User: How can a nanobody grip a surface where greasy side chains from helices and loops lie next to acidic ones? The target is methylated-DNA--[protein]-cysteine S-methyltransferase from Atopobiaceae.

Target sequence: MQPVDSNEEPVSFGGFGAWLDAYIQGDGPSSALVEVEWPEDATAFCLWVWQSLAEVPQGTTVTYGQLARKWEEERGGRMAAQAVGGALRRNPLPLVYPCHRVLGANGSITGYAGGTRFKHDLLVHENVLDHVRPSER

Starting nanobody: EVQLVESGGGLVQTGGSLRLSCTASGSISRFLIMGWYRQVPGTQYELVAGILVTGVTKYEDSVKGRFTISRDNAKNTLYLQMNSLKPEDTGMYYCAGRPLGSRHDSWGQGTQVTVSS

Predicted starting complex, target first:
């Protein structure tokens, strides 16, 4: 039994169901399609990181250092790449805000709250890391 | 097509507790989202609790503080701990989720929860 029929989407996180359908099909859907509740205690840095993730298109990646340097250029001061990792771990809506597209300096898959294997699989789905796809599941 | 089978439902008094389990025929580590839905027949499904691939959880307002969703990837099992149950929690509870690479949600057959006054 499926909860979705011709006239309704699943009740979900403010449009996440429709977003997810498009993502699975390879369409690179916009974060604007999904309502998000930002944590009330989020720092300006965390909010900036999460919003910056929305600018990393499907099929691309950035590094922790690149995000830290972009913050420094826009806001001044110094920001450690490790602090970016902290903000990514607090991401309130993964996938839609694609923290899995943030890699280490050498393109390494170094961390993901859902596990590095799953981060790898997401990047394969997005045609970033592997030109030979697993045929099975 | 991962198959999901719920268990743990039953009849319980107001104020009681139940723990629902949902065992998958394959790895749940590949699910983008898993969750528990409930329905009184003839009504819409209501998302009770969801857990995203990163462990981020979401709860319907009426169950916050009373219900806890969790998963054990090694056992391929999703759980819903339900405490302080109320008659309005009565319904058929379904485990559901979307694996990466699937165009459809996987759904279980449901387990009945009945909370008596």
């Amino acid at each position: 039994m499926q909860p979705v029929d011709s006239n309704e989407e699943p009740v979900s996180f403010g449009g996440f169901g429709a977003w997810l359908d498009a993502y699975i099909q390879g369409d690179g859907p916009s974060s604007a399609l999904v309502e998000v509740e930002w944590p009330e205690d989020a720092t300006a840095f965390c909010l900036w990181v999460w919003q910056s993730l929305a600018e990393v298109p499907q099929g691309t990646t950035v590094t922790y250092g690149q995000l830290a340097r972009k913050w420094e250029e826009e806001r001044g001061g110094r920001m450690a790449a490790q602090a970016v990792g902290g903000a990514l771990r607090r991401n309130p809506l993964p996938l839609v805000y694609p923290c899995h597209r943030v890699l280490g300096a050498n393109g390494s898959i170094t961390g993901y709250a859902g596990g590095t294997r799953f981060k790898h699989d997401l990047l394969v789905h997005e045609n970033v890391l592997d030109h030979v796809r697993p045929s099975e599941r | 097509e991962v198959q999901l089978v719920e268990s743990g439902g039953g009849l319980v008094q107001t104020g009681g507790s139940l723990r629902l389990s949902c065992t998958a025929s394959g790895s749940i580590s590949r699910f983008l989202i898993m969750g528990w839905y409930r329905q009184v027949p003839g009504t819409q499904y209501e998302l009770v609790a969801g857990i995203l691939v990163t462990g981020v959880t979401k709860y319907e307002d009426s169950v916050k503080g009373r219900f806890t969703i969790s998963r054990d990837n090694a056992k391929n099992t999703l759980y819903l701990q339900m405490n302080s149950l109320k008659p309005e929690d009565t319904g058929m509870y379904y485990c559901a989720g979307r694996p990466l690479g699937s165009r459809h949600d996987s759904w279980g057959q449901g387990t009945q929860v009945t909370v008596s006054s």

Advisor: It has to cover the nonpolar groups without burying unpartnered charges. The structures and binding outcomes here are computational estimates, and none has been measured. Numbering is sequential along each chain, with no antibody scheme, and substitutions always refer to the binder.

Initially, binder Leu32 and Ile33 in CDR1 cover target Phe13, Phe16, Leu20, Ile24, Leu95 and Phe118. CDR2 gathers around target Pro94, while binder Arg30 and Arg98 form salt bridges with target Asp121 and Asp21, respectively. Each design is compared with the baseline, the best one so far.

User: What do p.Ser29Leu and p.Arg30Asp do in CDR1?

Advisor: Together they are predicted to impair binding, so the baseline stands. Ser29 only grazes target Phe118, while Arg30 pairs with target Asp121. The variant has no reliable pose, but placing one carboxylate near another could be repulsive.

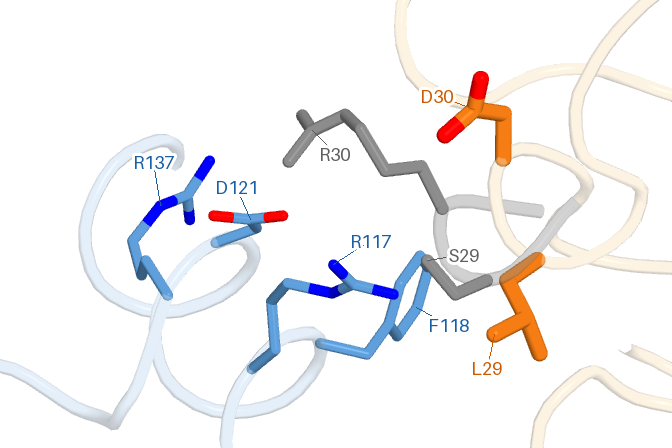
The p.Arg30Asp and p.Ser29Leu sites, with old side chains gray, new ones orange, and target Arg117, Phe118, Asp121 and Arg137 blue. Here and below, any dashes link polar atoms that lie close in one sampled model; the description keeps to bonds found in a majority of the models.

User: What about p.Gly101Leu in CDR3?

Advisor: This design outperforms the baseline in silico and replaces it. Glycine merely brushes target Ile24, whereas leucine rests against target His125. Binder Arg103 also gains target Gln25, although Leu32 loses target Ile24 and Leu100 gives up His125. The added nonpolar side chain plausibly covers that helix better.

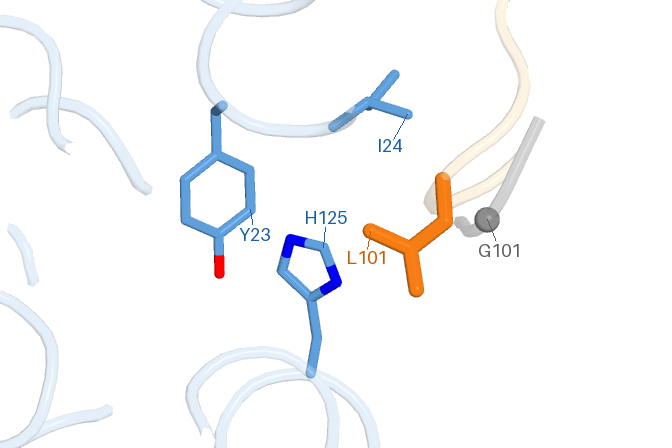
The p.Gly101Leu site with target Tyr23, Ile24 and His125.

User: And p.Val53Phe in CDR2?

Advisor: Predicted binding is essentially unchanged, and valine stays. Valine contacts target Gly114 and Phe118, and the ring adds target Pro94, Leu95 and Tyr112. The contacts do not explain why this broader coverage brings no benefit.

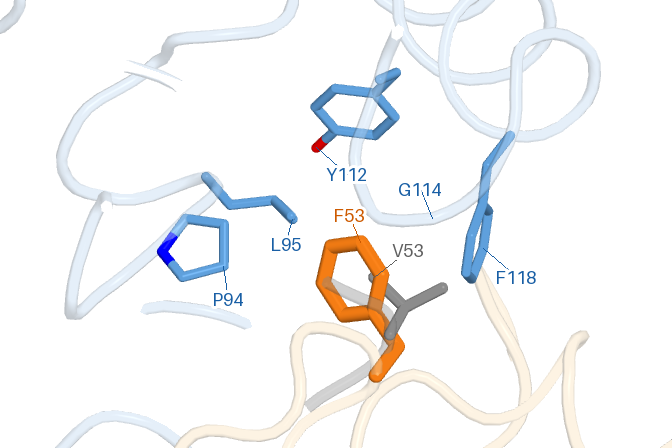
The p.Val53Phe site among target Pro94, Leu95, Tyr112, Gly114 and Phe118.

User: How does p.Arg98Leu in CDR3 fare?

Advisor: It comes out about level in silico, so arginine remains. Leucine keeps target Leu20 but trades the salt bridge with target Asp21 for contact with target Ile24. The binder also shifts, bringing its Gln44 against target Glu8. New packing may offset the lost charge pair.

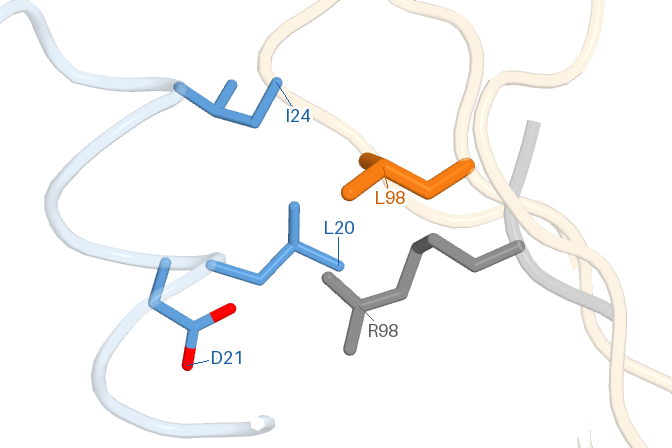
The p.Arg98Leu site beside target Leu20, Asp21 and Ile24.

User: What happens with p.Val53Ile plus p.Leu101Gly?

Advisor: The pair is predicted to impair binding severely and is dropped. In the baseline, Val53 meets target Gly114 and Phe118, and Leu101 meets target His125. The variant cannot be placed with confidence. Glycine removes a useful side chain and isoleucine may fit awkwardly, but their shares cannot be separated.

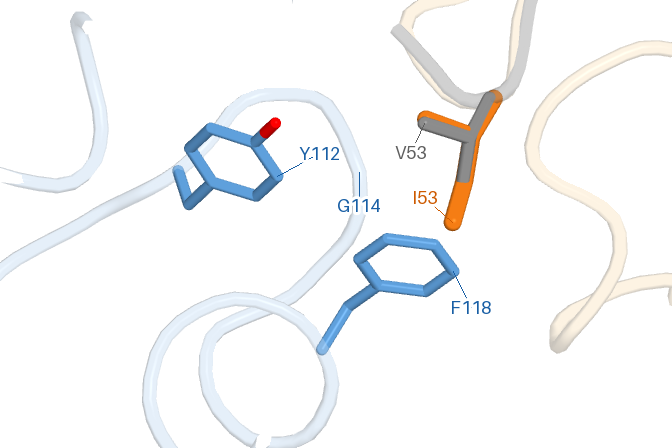
The p.Val53Ile site, with the variant overlaid on the earlier pose, near target Tyr112, Gly114 and Phe118.

User: And p.Arg30Ile in CDR1 with p.Lys58Val in CDR2?

Advisor: These are predicted to improve binding, and both enter the baseline. By now Arg30 only skims target Phe118, without its original salt bridge, and isoleucine does the same. Lys58 contacts target Phe13, while valine reaches both Phe13 and Phe16. The pose shifts, bringing binder Leu47 onto target Phe16 and passing target Leu20 from binder Leu32 to Ile33. An uncharged side chain plausibly suits those aromatic rings, though neither substitution is tested alone.

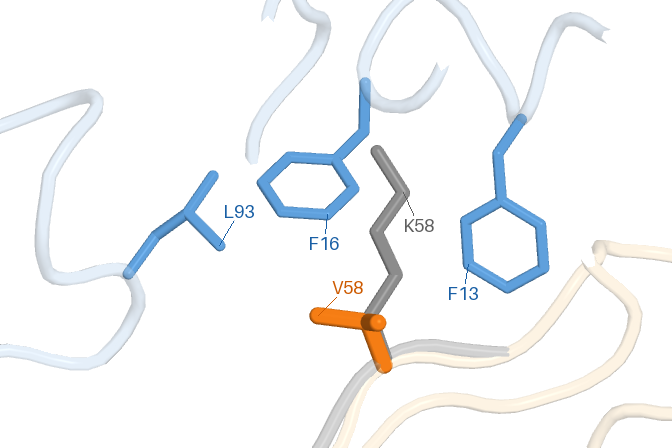
The p.Lys58Val site, with the old binder overlaid on the new pose, near target Phe13, Phe16 and Leu93.

User: What of p.Val53Phe combined with p.Val58Asp?

Advisor: This design underperforms heavily in silico and is set aside. No dependable pose shows what replaces the valines' contacts with target Gly114, Phe118, Phe13 and Phe16. Since Phe53 alone is neutral on an earlier baseline, suspicion falls on Asp58, whose charge would be costly to bury against aromatic rings.

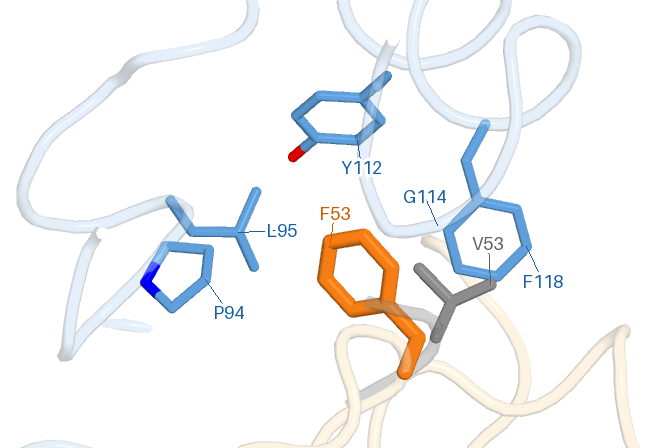
The p.Val53Phe site with target Pro94, Leu95, Tyr112, Gly114 and Phe118.

User: What follows from p.Met34Leu in CDR1 and p.Thr57Pro in CDR2?

Advisor: The combination outperforms the baseline in silico, and both carry forward. Neither position touches the target consistently, before or after. Yet the binder shifts: its Leu32 gains target Ile24, its Leu47 target Gly17 and its Leu52 target Phe16, which binder Ile33 releases. Altered internal packing or proline's restricted backbone may reposition the loops.

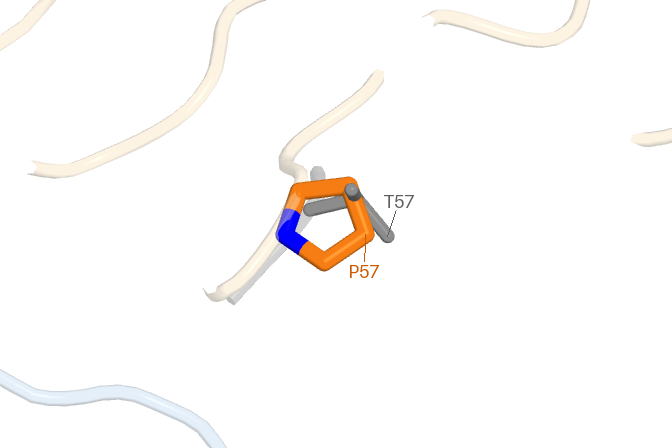
The p.Thr57Pro site, with no target residue close enough to draw.

User: How about p.Thr54Val in CDR2?

Advisor: It is predicted to impair binding greatly, so threonine stays. Thr54 nestles against target Pro94, Tyr112 and Ala113, while the valine design finds no convincing pose. The two side chains are similar in shape, which suggests that the hydroxyl matters, although the contacts identify no hydrogen bond for it.

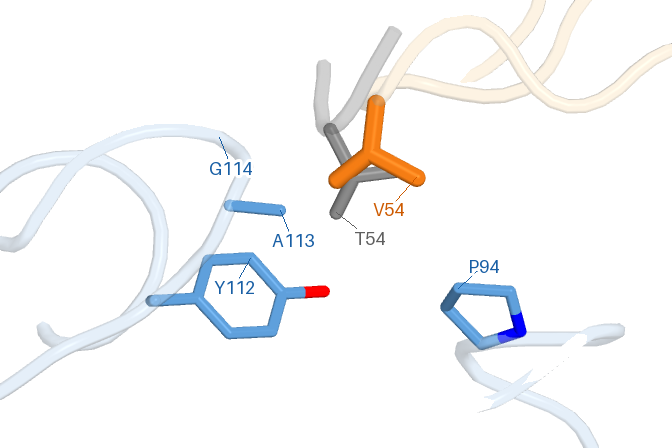
The p.Thr54Val site beside target Pro94, Tyr112, Ala113 and Gly114.

User: And p.Leu32Phe in CDR1 with p.Leu52Val in CDR2?

Advisor: This pair underperforms by a wide margin in silico, and neither is kept. Phe32 retains target Leu95 and Phe118 but exchanges Ile24 for Phe16 and Pro94. Position 52 moves from target Phe16 to Pro94, and the binder adopts a different pose. Enlarging one side chain while shortening the other may spoil their joint fit.

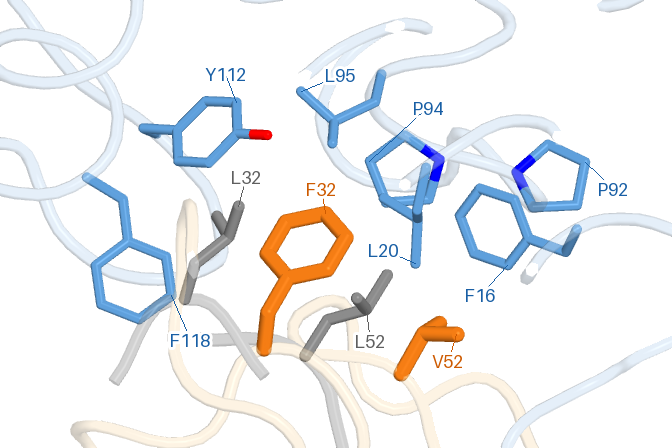
The p.Leu32Phe and p.Leu52Val sites with target residues including Phe16, Pro94, Leu95 and Phe118.

User: What does p.Val58Thr do?

Advisor: It is predicted to impair binding sharply, leaving the baseline as it is. Val58 lies against target Phe16, and the variant has no trustworthy placement. Replacing a methyl with a hydroxyl preserves size, so polarity beside the ring is the likely problem.

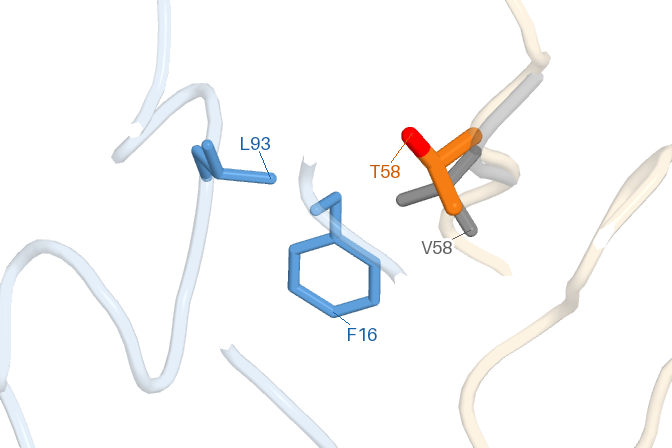
The p.Val58Thr site, with the variant overlaid on the earlier pose, near target Phe16 and Leu93.

User: What about p.Leu32Phe with p.Val58Lys?

Advisor: In silico, the design underperforms badly and is discarded. Phe32 again leaves target Ile24 for Phe16 and Pro94, while Lys58 contacts target Phe13 instead of Phe16. As the binder shifts, its Leu47 loses target Phe16 and Gly17. Both extra bulk and restored charge could contribute.

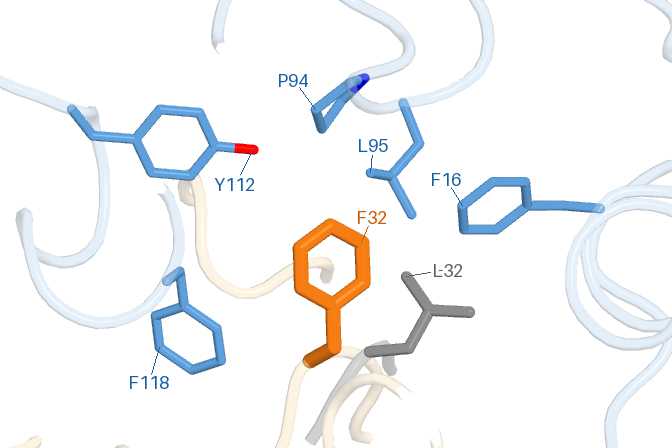
The p.Leu32Phe site, with the old binder overlaid on the new pose, near target Phe16, Pro94, Leu95 and Phe118.

User: And the adjacent pair p.Leu52Phe and p.Val53Met?

Advisor: They are predicted to impair binding strongly, so neither is adopted. Leu52 sits on target Phe16, and Val53 on target Gly114 and Phe118. Two larger neighbours might crowd this surface, but the variant's pose is too uncertain to tell, and position 53 alone tolerates a ring on an earlier baseline.

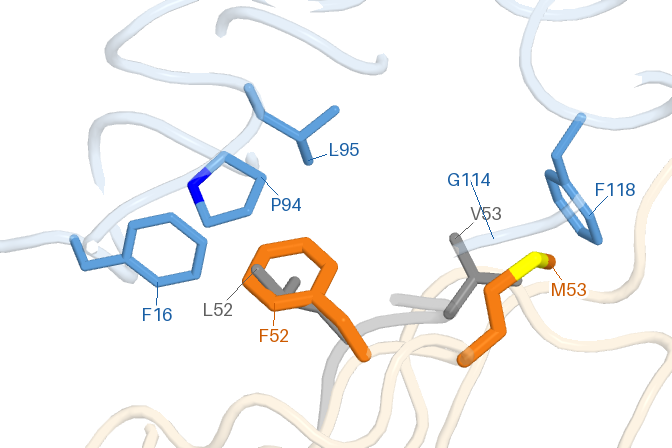
The p.Leu52Phe and p.Val53Met sites, overlaid on the earlier pose, with target Phe16, Pro94, Gly114 and Phe118.

User: How does p.His104Pro in CDR3 turn out?

Advisor: It is predicted to improve binding and joins the baseline. Neither histidine nor proline holds a steady contact with the target, so contacts do not explain the gain. Proline may stiffen CDR3 in a useful shape.

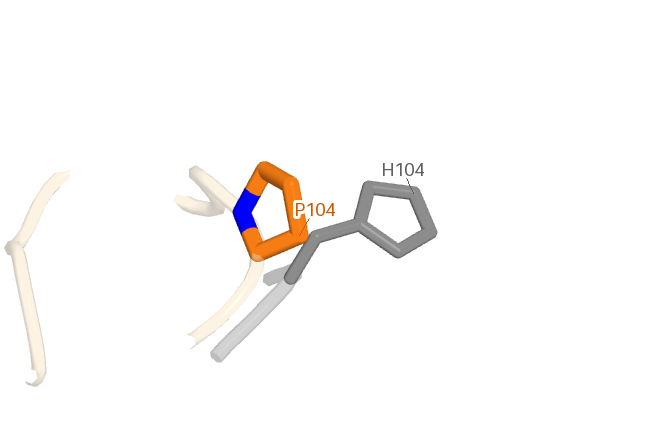
The p.His104Pro site, with no target residue near enough to show.

User: What comes of p.Thr54Leu and p.Val56Ile in CDR2?

Advisor: The design greatly underperforms in silico and is not retained. Leu54 keeps target Pro94 and Tyr112 but swaps Ala113 for Gly114, which binder Val53 loses. Ile56 touches target Pro94 just as valine does. Binder Leu52 gains target Leu95 and Val58 gains target Phe13, but apparently this cannot offset the added bulk or missing hydroxyl.

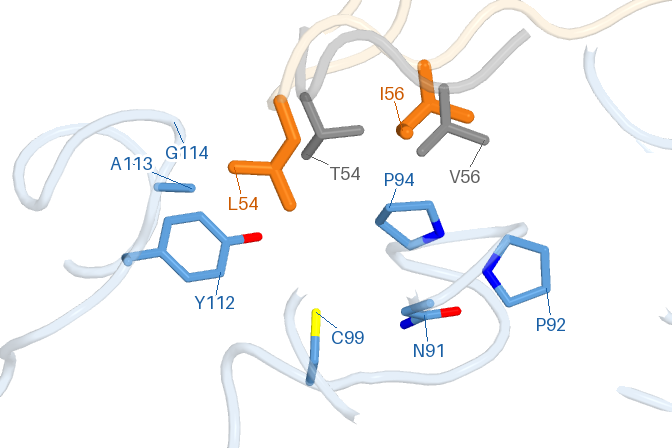
The p.Thr54Leu and p.Val56Ile sites with target residues including Pro94, Tyr112, Ala113 and Gly114.

User: And p.Val58Ser?

Advisor: Serine is predicted to impair binding severely, so valine stays. It still touches target Phe16, but the pose shifts and binder Leu52 loses contact with target Pro94. A small polar group probably covers the ring less effectively than valine's methyl groups.

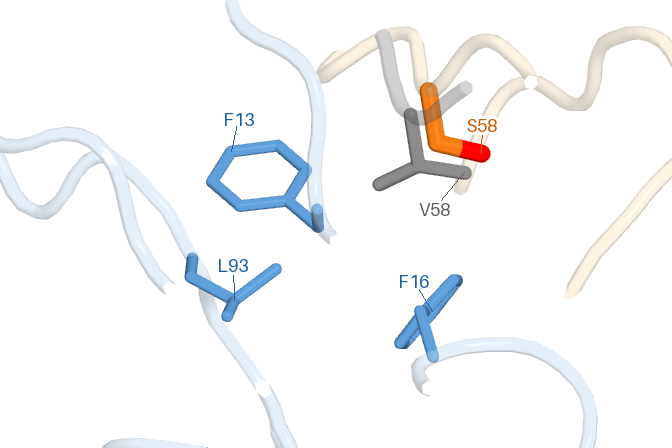
The p.Val58Ser site near target Phe13, Phe16 and Leu93.

User: What about p.Thr54Phe with p.Leu101His?

Advisor: Together they underperform steeply in silico, and the baseline holds. Phe54 keeps target Tyr112 but loses Pro94 and Ala113. His101 keeps leucine's current contacts with target Asp121 and Val124 but loses His125. The shifted binder gains a hydrogen bond from its Asp61 to target Ser12, while its Leu52 and Val53 lose target Pro94 and Gly114, respectively. Poorer packing in either loop could be responsible.

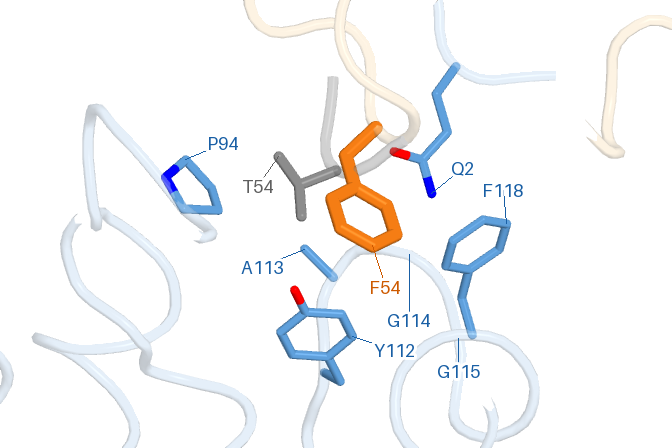
The p.Thr54Phe site with target residues including Pro94, Tyr112, Ala113 and Gly114.

User: Which design is best overall?

Advisor: The one carrying p.Arg30Ile, p.Met34Leu, p.Thr57Pro, p.Lys58Val, p.Gly101Leu and p.His104Pro. It far outperforms the starting nanobody in silico, and its interface is predicted with confidence.

Its sequence: EVQLVESGGGLVQTGGSLRLSCTASGSISIFLILGWYRQVPGTQYELVAGILVTGVPVYEDSVKGRFTISRDNAKNTLYLQMNSLKPEDTGMYYCAGRPLLSRPDSWGQGTQVTVSS

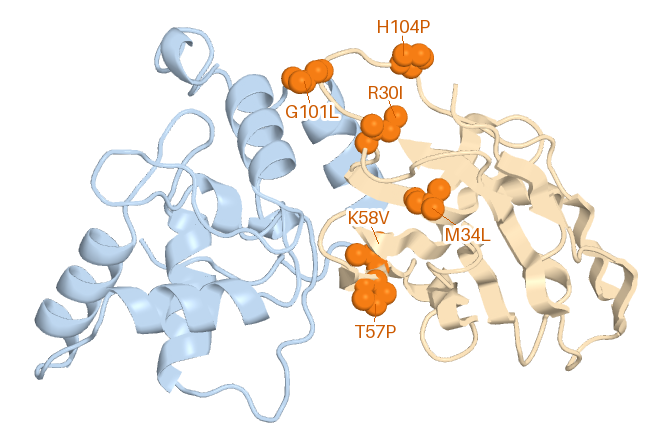
The whole final complex, with the target pale blue, the binder pale orange and side chains that differ from the start as orange spheres.

User: What does this target want from a binder?

Advisor: The predictions favor a broad aliphatic face. Binder Leu47, Leu52 and Val58 surround target Phe16, Leu32 spans target Ile24, Leu95 and Phe118, and Ile33 covers target Leu20. Binder Val53 and Val56 meet target Phe118 and Pro94, respectively, while binder Leu100 and Leu101 line the target helix from Phe118 to His125.

They also favor threonine at binder position 54, against target Pro94, Tyr112 and Ala113. Binder Arg98 and Lys64 pair with target Asp21 and Glu37, though leucine does about as well at 98. Away from direct contact, proline is favored at 104, as is Pro57 together with Leu34.

The predictions argue against polar or charged residues at binder position 58 and purely nonpolar ones at 54. Phenylalanine at 32 or 52 also looks unfavorable, although that evidence comes only from paired substitutions.